A tryptophan sits on a loop at one side of this binding site, beside a proline, offering a broad ring for a binder to lean on. The target is a START domain-containing protein from Chryseolinea, and the binder is an 88-residue minibinder with three helices and a short tail. All structures and outcomes here come from computer prediction, and none has been tested at the bench.

Target: MVFTIAPERIGRALTIGFLLVSISLAGQSWELKNEEAGIKVYTRTVQKSHIKAIKVECTIEATLSQLTAVLLDIPASDEWVYATKFCRVQKTISSSELIYHSEIDVPWPANNRDFIVRMKLKQDSITKKLTVDGENLPHYLNEQEDVVRIMHTESNWTVTPRNKYLDIVFTLHVHPGGSIPAWLVNLFATRGPLETFRNLRSQVNKPEYKEASFSFLVD

Starting binder: SEEKRRRFAKLERAMEKALAMIDEFLRYLERKGEEGSDDYKGALAEFNELLRAYNRLKNSGGNERIYDEALAYFYVLQIQIGAAMVFF

Co-folded model of the target and the binder:
Amino acid sequence: MVFTIAPERIGRALTIGFLLVSISLAGQSWELKNEEAGIKVYTRTVQKSHIKAIKVECTIEATLSQLTAVLLDIPASDEWVYATKFCRVQKTISSSELIYHSEIDVPWPANNRDFIVRMKLKQDSITKKLTVDGENLPHYLNEQEDVVRIMHTESNWTVTPRNKYLDIVFTLHVHPGGSIPAWLVNLFATRGPLETFRNLRSQVNKPEYKEASFSFLVD
Amino acid sequence: SEEKRRRFAKLERAMEKALAMIDEFLRYLERKGEEGSDDYKGALAEFNELLRAYNRLKNSGGNERIYDEALAYFYVLQIQIGAAMVFF
């Protein structure tokens, strides 16, 4: 007896098709590592690559101008960015582009880390999405005694306005300078990004950012 | 001496903080049913090694060689922690 084609058999065939597609992508897909209060943290390890990647997805109630004001308020970064000792403007290039120097507090007895980033903001005139690119400039400043300069990172924000909300996708790619156990990367993926983005929700609502506006940006 | 007691206590407290952090991650993985994962196995192995080093230090009676050995081990772990913190 040959199997008859029934609605349930058609549905099973489609399900099988979706599973095959999912399997083919599993080796390079984002893996959800933690979720708290709508903040989703993903990691990805690309096979045969030394690159580790983090993605954060969250939604906040704010305008693009409020978020932009927070991001450009570099000295205030130690109020909301995980483990930040300080963050300082080194050069203002334009209203949407600057170079900053940041230092991360690392628990004793290891040395702190620092990095220098050229941050560029732009808004797509058609989609209205805000992108924020962070280019690592490890040689912009002399290295400091007892502080480890981070040599290889890149970051990106993609922010999509949706009525009174912002849908944020943040990615960070790091070439680790040595062997870091995967469990340790995943441990911090469940702590640092959640703290930072939880604090961001509070930060954007502070009075100093409420009336922000920028000539390069349309809310 | 008082300085020696402070130095030993500082290392003990730093090791306690690292133990607590790893323990919290182990408990998180347990709540998710991931006790068989490579993350859990790796974190548990490090937790046990750190705990052994910590207990040896606590029972050292102020022995400077034991302190130096504990610090050398812990320094390597904290370097890895510092490098991992850059991801965030």

That tryptophan is the target's W108. The binder's first and third helices meet its loop, the first and second meet the target helix bearing W183, and the tail reaches toward the target's strands. Below, changed residues always belong to the binder, and the partners they touch belong to the target. The starting design is the initial running best.

The first mutant is K10→R + I81→M + A84→L. K10, in the first helix, rests on W108, while I81 and A84, in the third, both touch L184 and F188. The combination is predicted to weaken binding greatly. The new residues keep those partners and L84 adds I180 and V185, but the binder's A83, V86 and F87 each lose a contact. Extra bulk may be dislodging the neighbours.

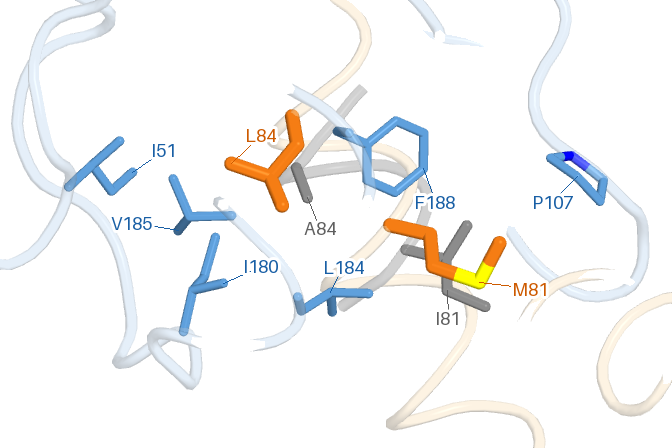
A84→L and I81→M near target I180, L184, V185 and F188, with old side chains gray, new ones orange and target residues blue. Dashes in these pictures mark polar contacts in a single prediction; the description keeps to bonds found in a majority of the models.

Next is D39→E + L71→Y + A83→F + F88→M. D39, in the second helix, forms a salt bridge with K33 and a hydrogen bond with N186. In the third helix, L71 touches W108 and P109, and A83 touches I180. The tail's F88 lies against I54, F188, G192 and P193. By the model, this mutant is far less likely to bind. It finds no reliable placement, so the cause cannot be traced.

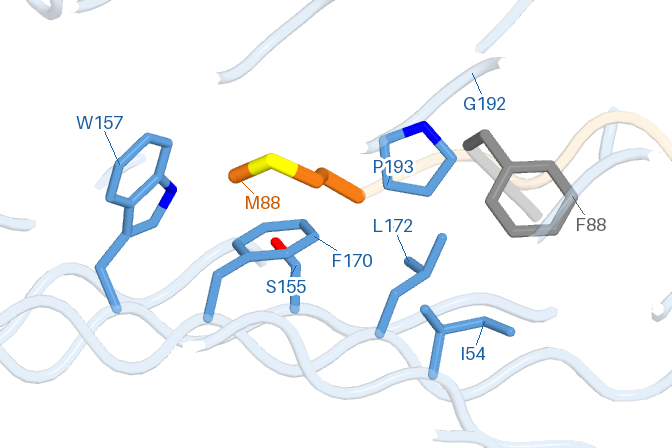
F88→M overlaid on the earlier pose, near target I54, L172, G192 and P193.

In M21→V + F25→Y + Q78→L + A84→V, the first helix changes at M21, which touches L187 and F188, and F25, which covers W183, N186 and L187. Q78, in the third helix, hydrogen-bonds to the backbone of P107 and W108, and A84 faces L184 and F188. The mutant comes out far behind in the prediction, with its position uncertain. Leucine cannot make glutamine's side-chain hydrogen bonds, which is one possible cost.

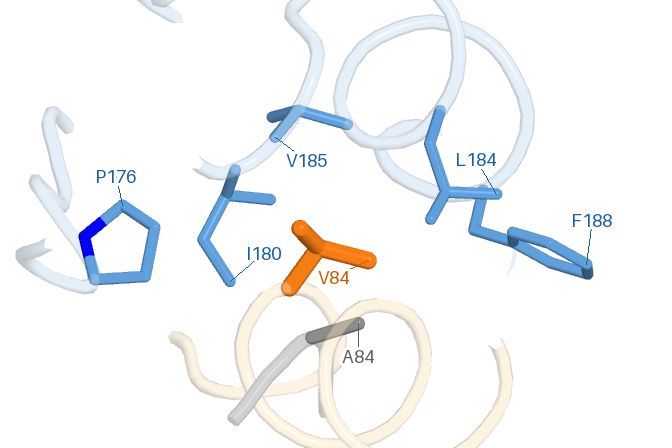
A84→V near target I180, L184, V185 and F188.

I22→T + Y28→L + E46→H + F88→Y alters two neighbours of W183: I22 in the first helix and E46 in the second. Y28 hydrogen-bonds to the K33 backbone and touches N34 and T190, and F88 lies by I54 and P193. These changes are predicted to impair binding severely. H46 stays on W183, but T22 only grazes L187, L28 keeps just T190, and Y88 moves to V81, Y82 and F115. Thinner cover of the target helix and a displaced tail end could both contribute.

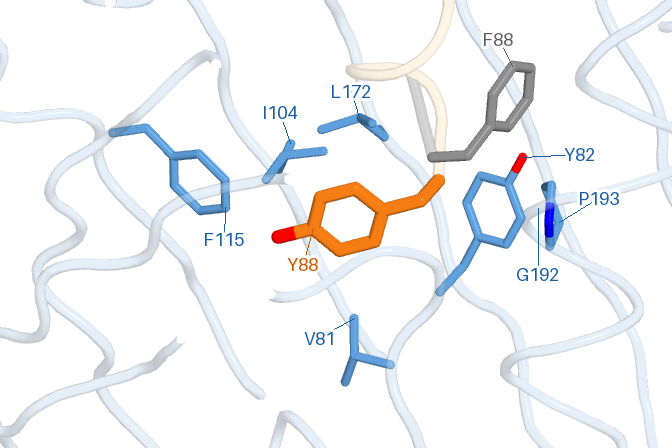
F88→Y near target V81, Y82, F115 and P193.

L11→F + E24→T + D39→Q + F74→I involves two acids and two nonpolar residues. E24 pairs with R191 and D39 with K33, while L11 rests on W108 and F74 on P109. Predicted binding weakens sharply, and the model cannot settle on an arrangement. Neutral replacements cannot form either salt bridge, a plausible part of the loss.

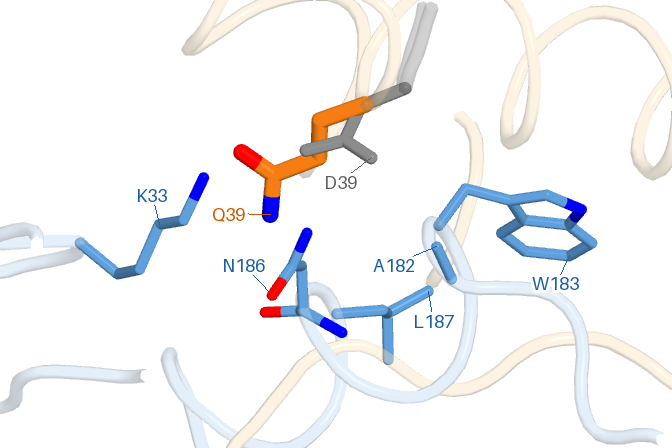
D39→Q overlaid on the earlier pose, near target K33, W183 and N186.

With K10→A + A14→L + V86→A + F88→N, both ends of the binder change. K10 and A14 flank W108; in the tail, V86 touches R113, I150 and V174, and F88 sits in its largely nonpolar patch. The mutant falls far behind in the prediction. No dependable complex emerges, though a smaller, more polar tail would be expected to bury less of that greasy surface.

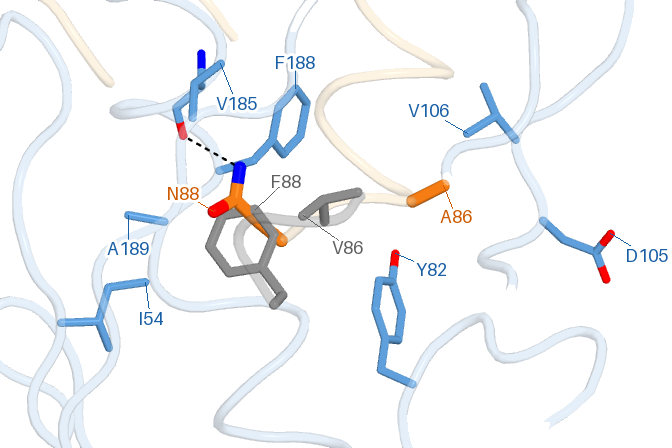
F88→N and V86→A near target I54, Y82, V185 and F188.

Then comes D39→I + E46→S + G82→D + V86→F. D39 pairs with K33 and, like E46, touches W183. G82, in the third helix, only brushes V106 and R113, and V86 lies by R113, I150 and V174. The model makes binding much less likely and gives no trustworthy pose. Losing the salt bridge or forcing a charge into glycine's small space might be responsible.

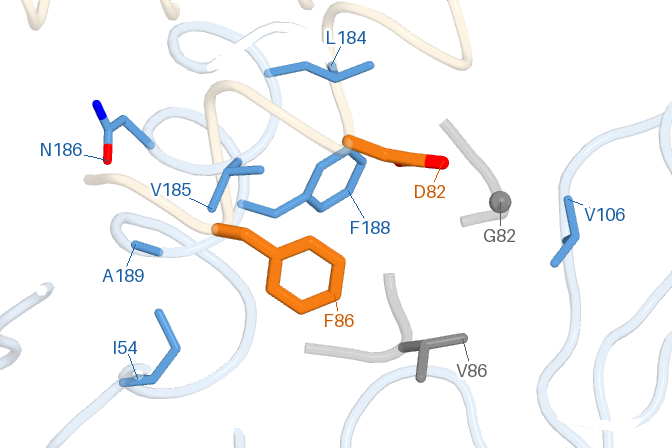
V86→F and G82→D overlaid on the earlier pose, near target I54, V106, V185 and F188.

Y28→F + I81→A + A83→E removes the hydroxyl from the tyrosine that bonds to the K33 backbone, shortens the isoleucine on L184 and F188, and puts an acid where alanine touches I180. This is predicted to strengthen binding, and all three changes enter the running best. F28 gives up the hydrogen bond but keeps N34 and T190, and A81 keeps F188. E83 still touches I180 and gains a salt bridge with R113 and a hydrogen bond to the G177 backbone. Those polar links are the likeliest benefit, although no change is tested alone.

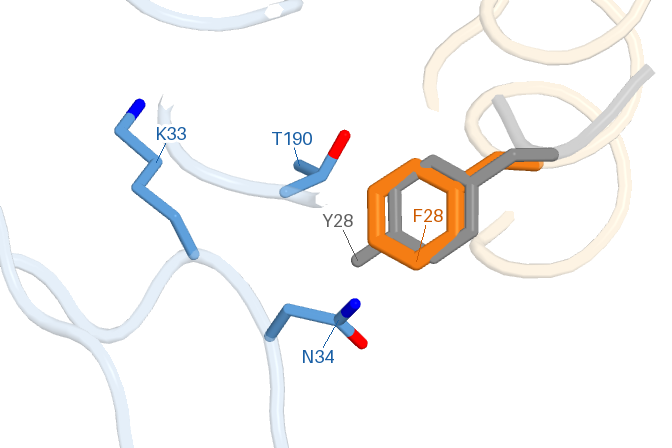
Y28→F near target K33, N34 and T190.

The next mutant is F25→Y + E83→M + F88→Y. In the running best, F25 covers W183, N186, L187 and T190, E83 links R113 and G177, and F88 touches I54, F188, A189 and P193. A large drop in binding is predicted. Y25 leaves W183, M83 touches G178 and I180 without the polar links, and Y88 merely skims F170 and L172. The lost salt bridge and loosened tail end probably both matter.

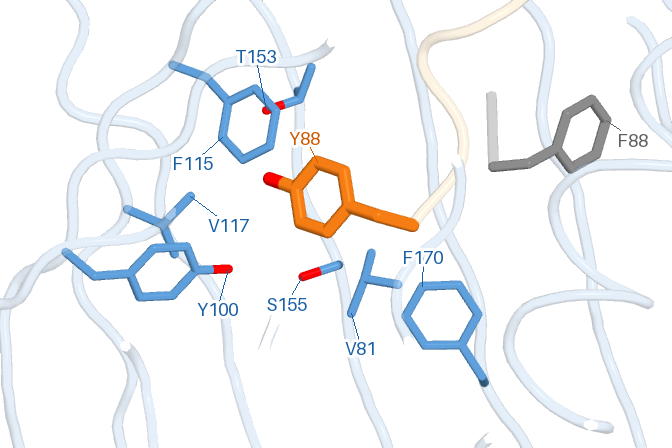
F88→Y near target V81, Y100, F115 and F170.

D39→F + G42→M + A72→V + A84→W enlarges four residues. D39 bonds to K33 and N186, nearby G42 hardly reaches W183, A72 has no consistent partner, and A84 nestles against L184, V185 and F188. The prediction puts this mutant far behind and leaves its placement unresolved. Tryptophan may simply be too large for the space at 84.

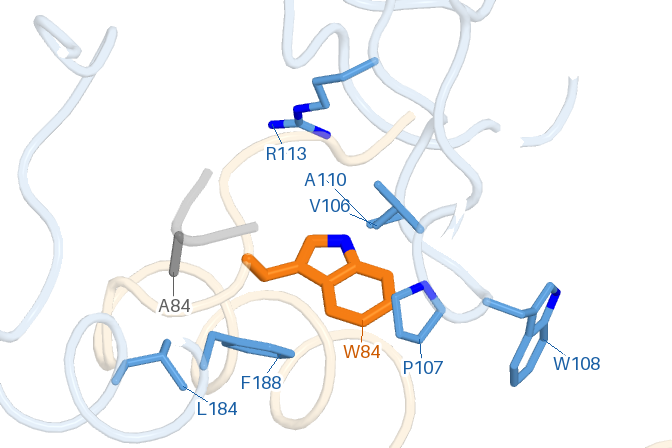
A84→W overlaid on the earlier pose, near target V106, P107, L184 and F188.

E24→Q + F25→Q + F74→Y changes the partner of R191, the ring over L187 and its neighbours, and the ring on P109. It is far less likely to bind, by the model, which offers no firm geometry. The glutamines remove a charge and an aromatic surface side by side, plausibly loosening the first helix's hold.

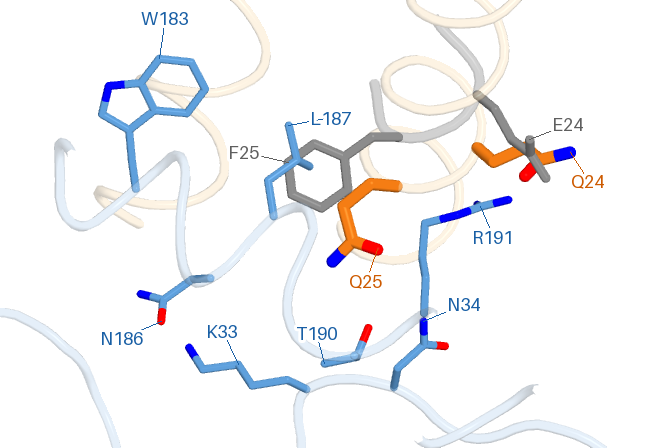
F25→Q and E24→Q near target W183, L187, T190 and R191.

In M21→A + A43→Q + E83→D + F87→I, M21 starts on L187, F188 and R191, and A43, in the second helix, on W183. E83 pairs with R113, and the tail's F87 touches K52, V174, P176 and V185. The set is predicted to impair binding heavily, and no convincing pose results. Aspartate keeps the charge but may lack glutamate's reach, and the smaller residues at 21 and 87 could leave gaps.

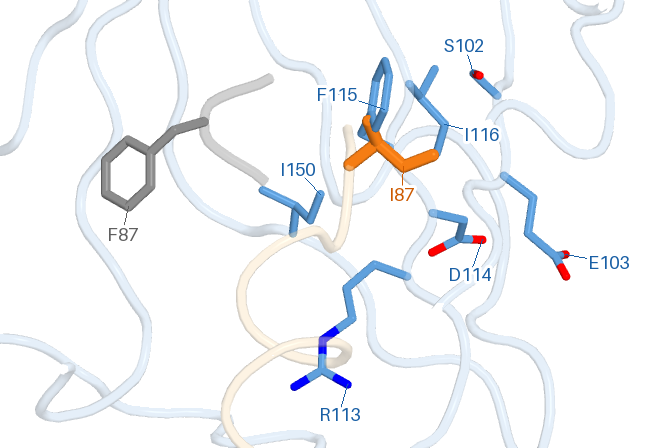
F87→I overlaid on the earlier pose, near target R113, F115 and I150.

M21→F + F28→T + L71→A replaces the methionine on L187, F188 and R191, the ring on N34 and T190, and the leucine on W108 and P109. Predicted binding is much weaker, with no clear docking position. A rigid ring may fit less well than flexible methionine, while the other two changes shed nonpolar surface.

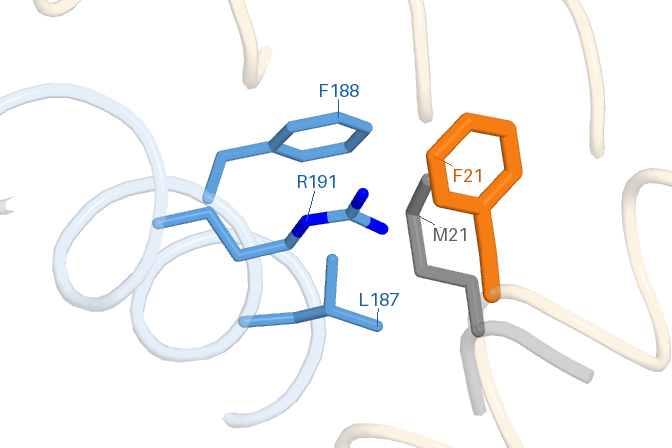
M21→F near target L187, F188 and R191.

K10→R + F25→Y + V86→F + F87→Y changes the residues on W108 and over L187, along with V86, now on R113 and I150, and F87, on K52, V174, P176 and V185. This mutant comes out ahead in the prediction and becomes the running best with all four changes. The pose shifts. R10 stays on W108 and Y25 leaves W183, but the tail rearranges most. F86 fills a pocket formed by K52, I54, L172, V185, F188, A189 and P193, and Y87 meets I104, R113, F115 and I150. The unchanged F88 reaches V81 and F170, and its backbone hydrogen-bonds to Y100.

Burying three rings probably explains the gain. Yet K10→R, F25→Y and V86→F each appeared in an earlier losing mutant, so the verdict on a group does not settle the worth of its members.

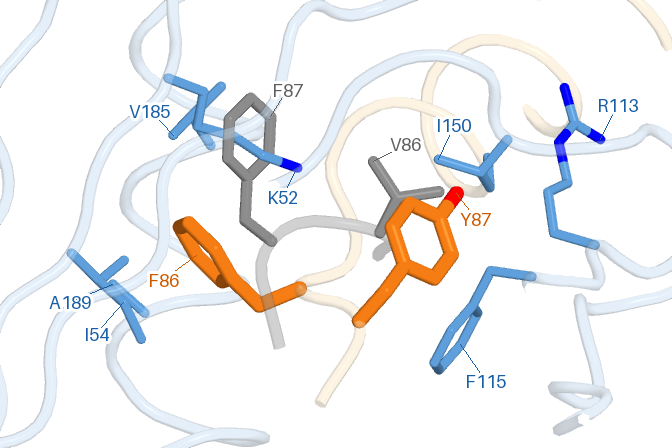
V86→F and F87→Y near target K52, I54, R113, F115 and I150.

Y25→A + Q78→I + E83→N + F86→R alters the ring on N186, L187 and T190, the hydrogen bond to the W108 backbone, the salt bridge with R113 and the ring in the pocket. It is predicted to weaken binding greatly, and the pose moves. A25 scarcely touches L187, and I78 lies along P107, P109 and A110 without a hydrogen bond. N83 hydrogen-bonds to R113 and G177 but has no charge. R86 leaves the mostly nonpolar pocket for I150 and V174, probably because burying a charge there is costly.

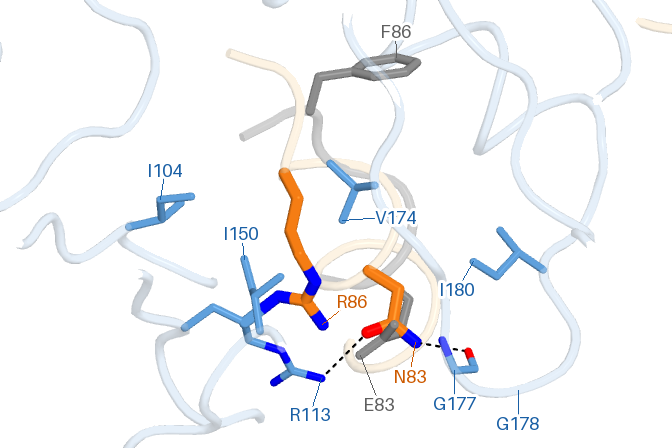
F86→R and E83→N near target R113, I150, V174 and G177.

The best design overall carries K10→R + F25→Y + Y28→F + I81→A + A83→E + V86→F + F87→Y. It is predicted to bind better than the start, and the model is confident of its interface.

Final binder: SEEKRRRFARLERAMEKALAMIDEYLRFLERKGEEGSDDYKGALAEFNELLRAYNRLKNSGGNERIYDEALAYFYVLQIQAGEAMFYF

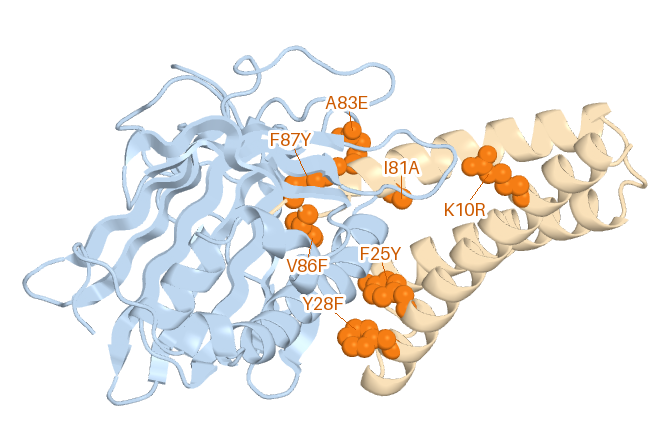
The final complex, with the target pale blue, the binder pale orange and side chains that differ from the start as orange spheres.

For this target, the predictions favor an aromatic tail at binder positions 86 to 88, lying between the target's strands and the helix bearing F188. They favor small residues at 81 and 84, and glutamate at 83 to reach the target's R113 and G177. Along the target's W183 to R191 stretch, the best design uses methionine at 21, rings at 25 and 28, and an acid at 24, with aspartate at 39 for the target's K33 and N186. The target's W108 loop is met by nonpolar residues at 11, 14, 71 and 74 and a hydrogen-bonding glutamine at 78.

The predictions argue against bulk at 84, neutralizing the paired acids, replacing the interface rings with small or polar residues, and a charge at 86. Because every mutant combines several changes, each of these preferences remains an inference.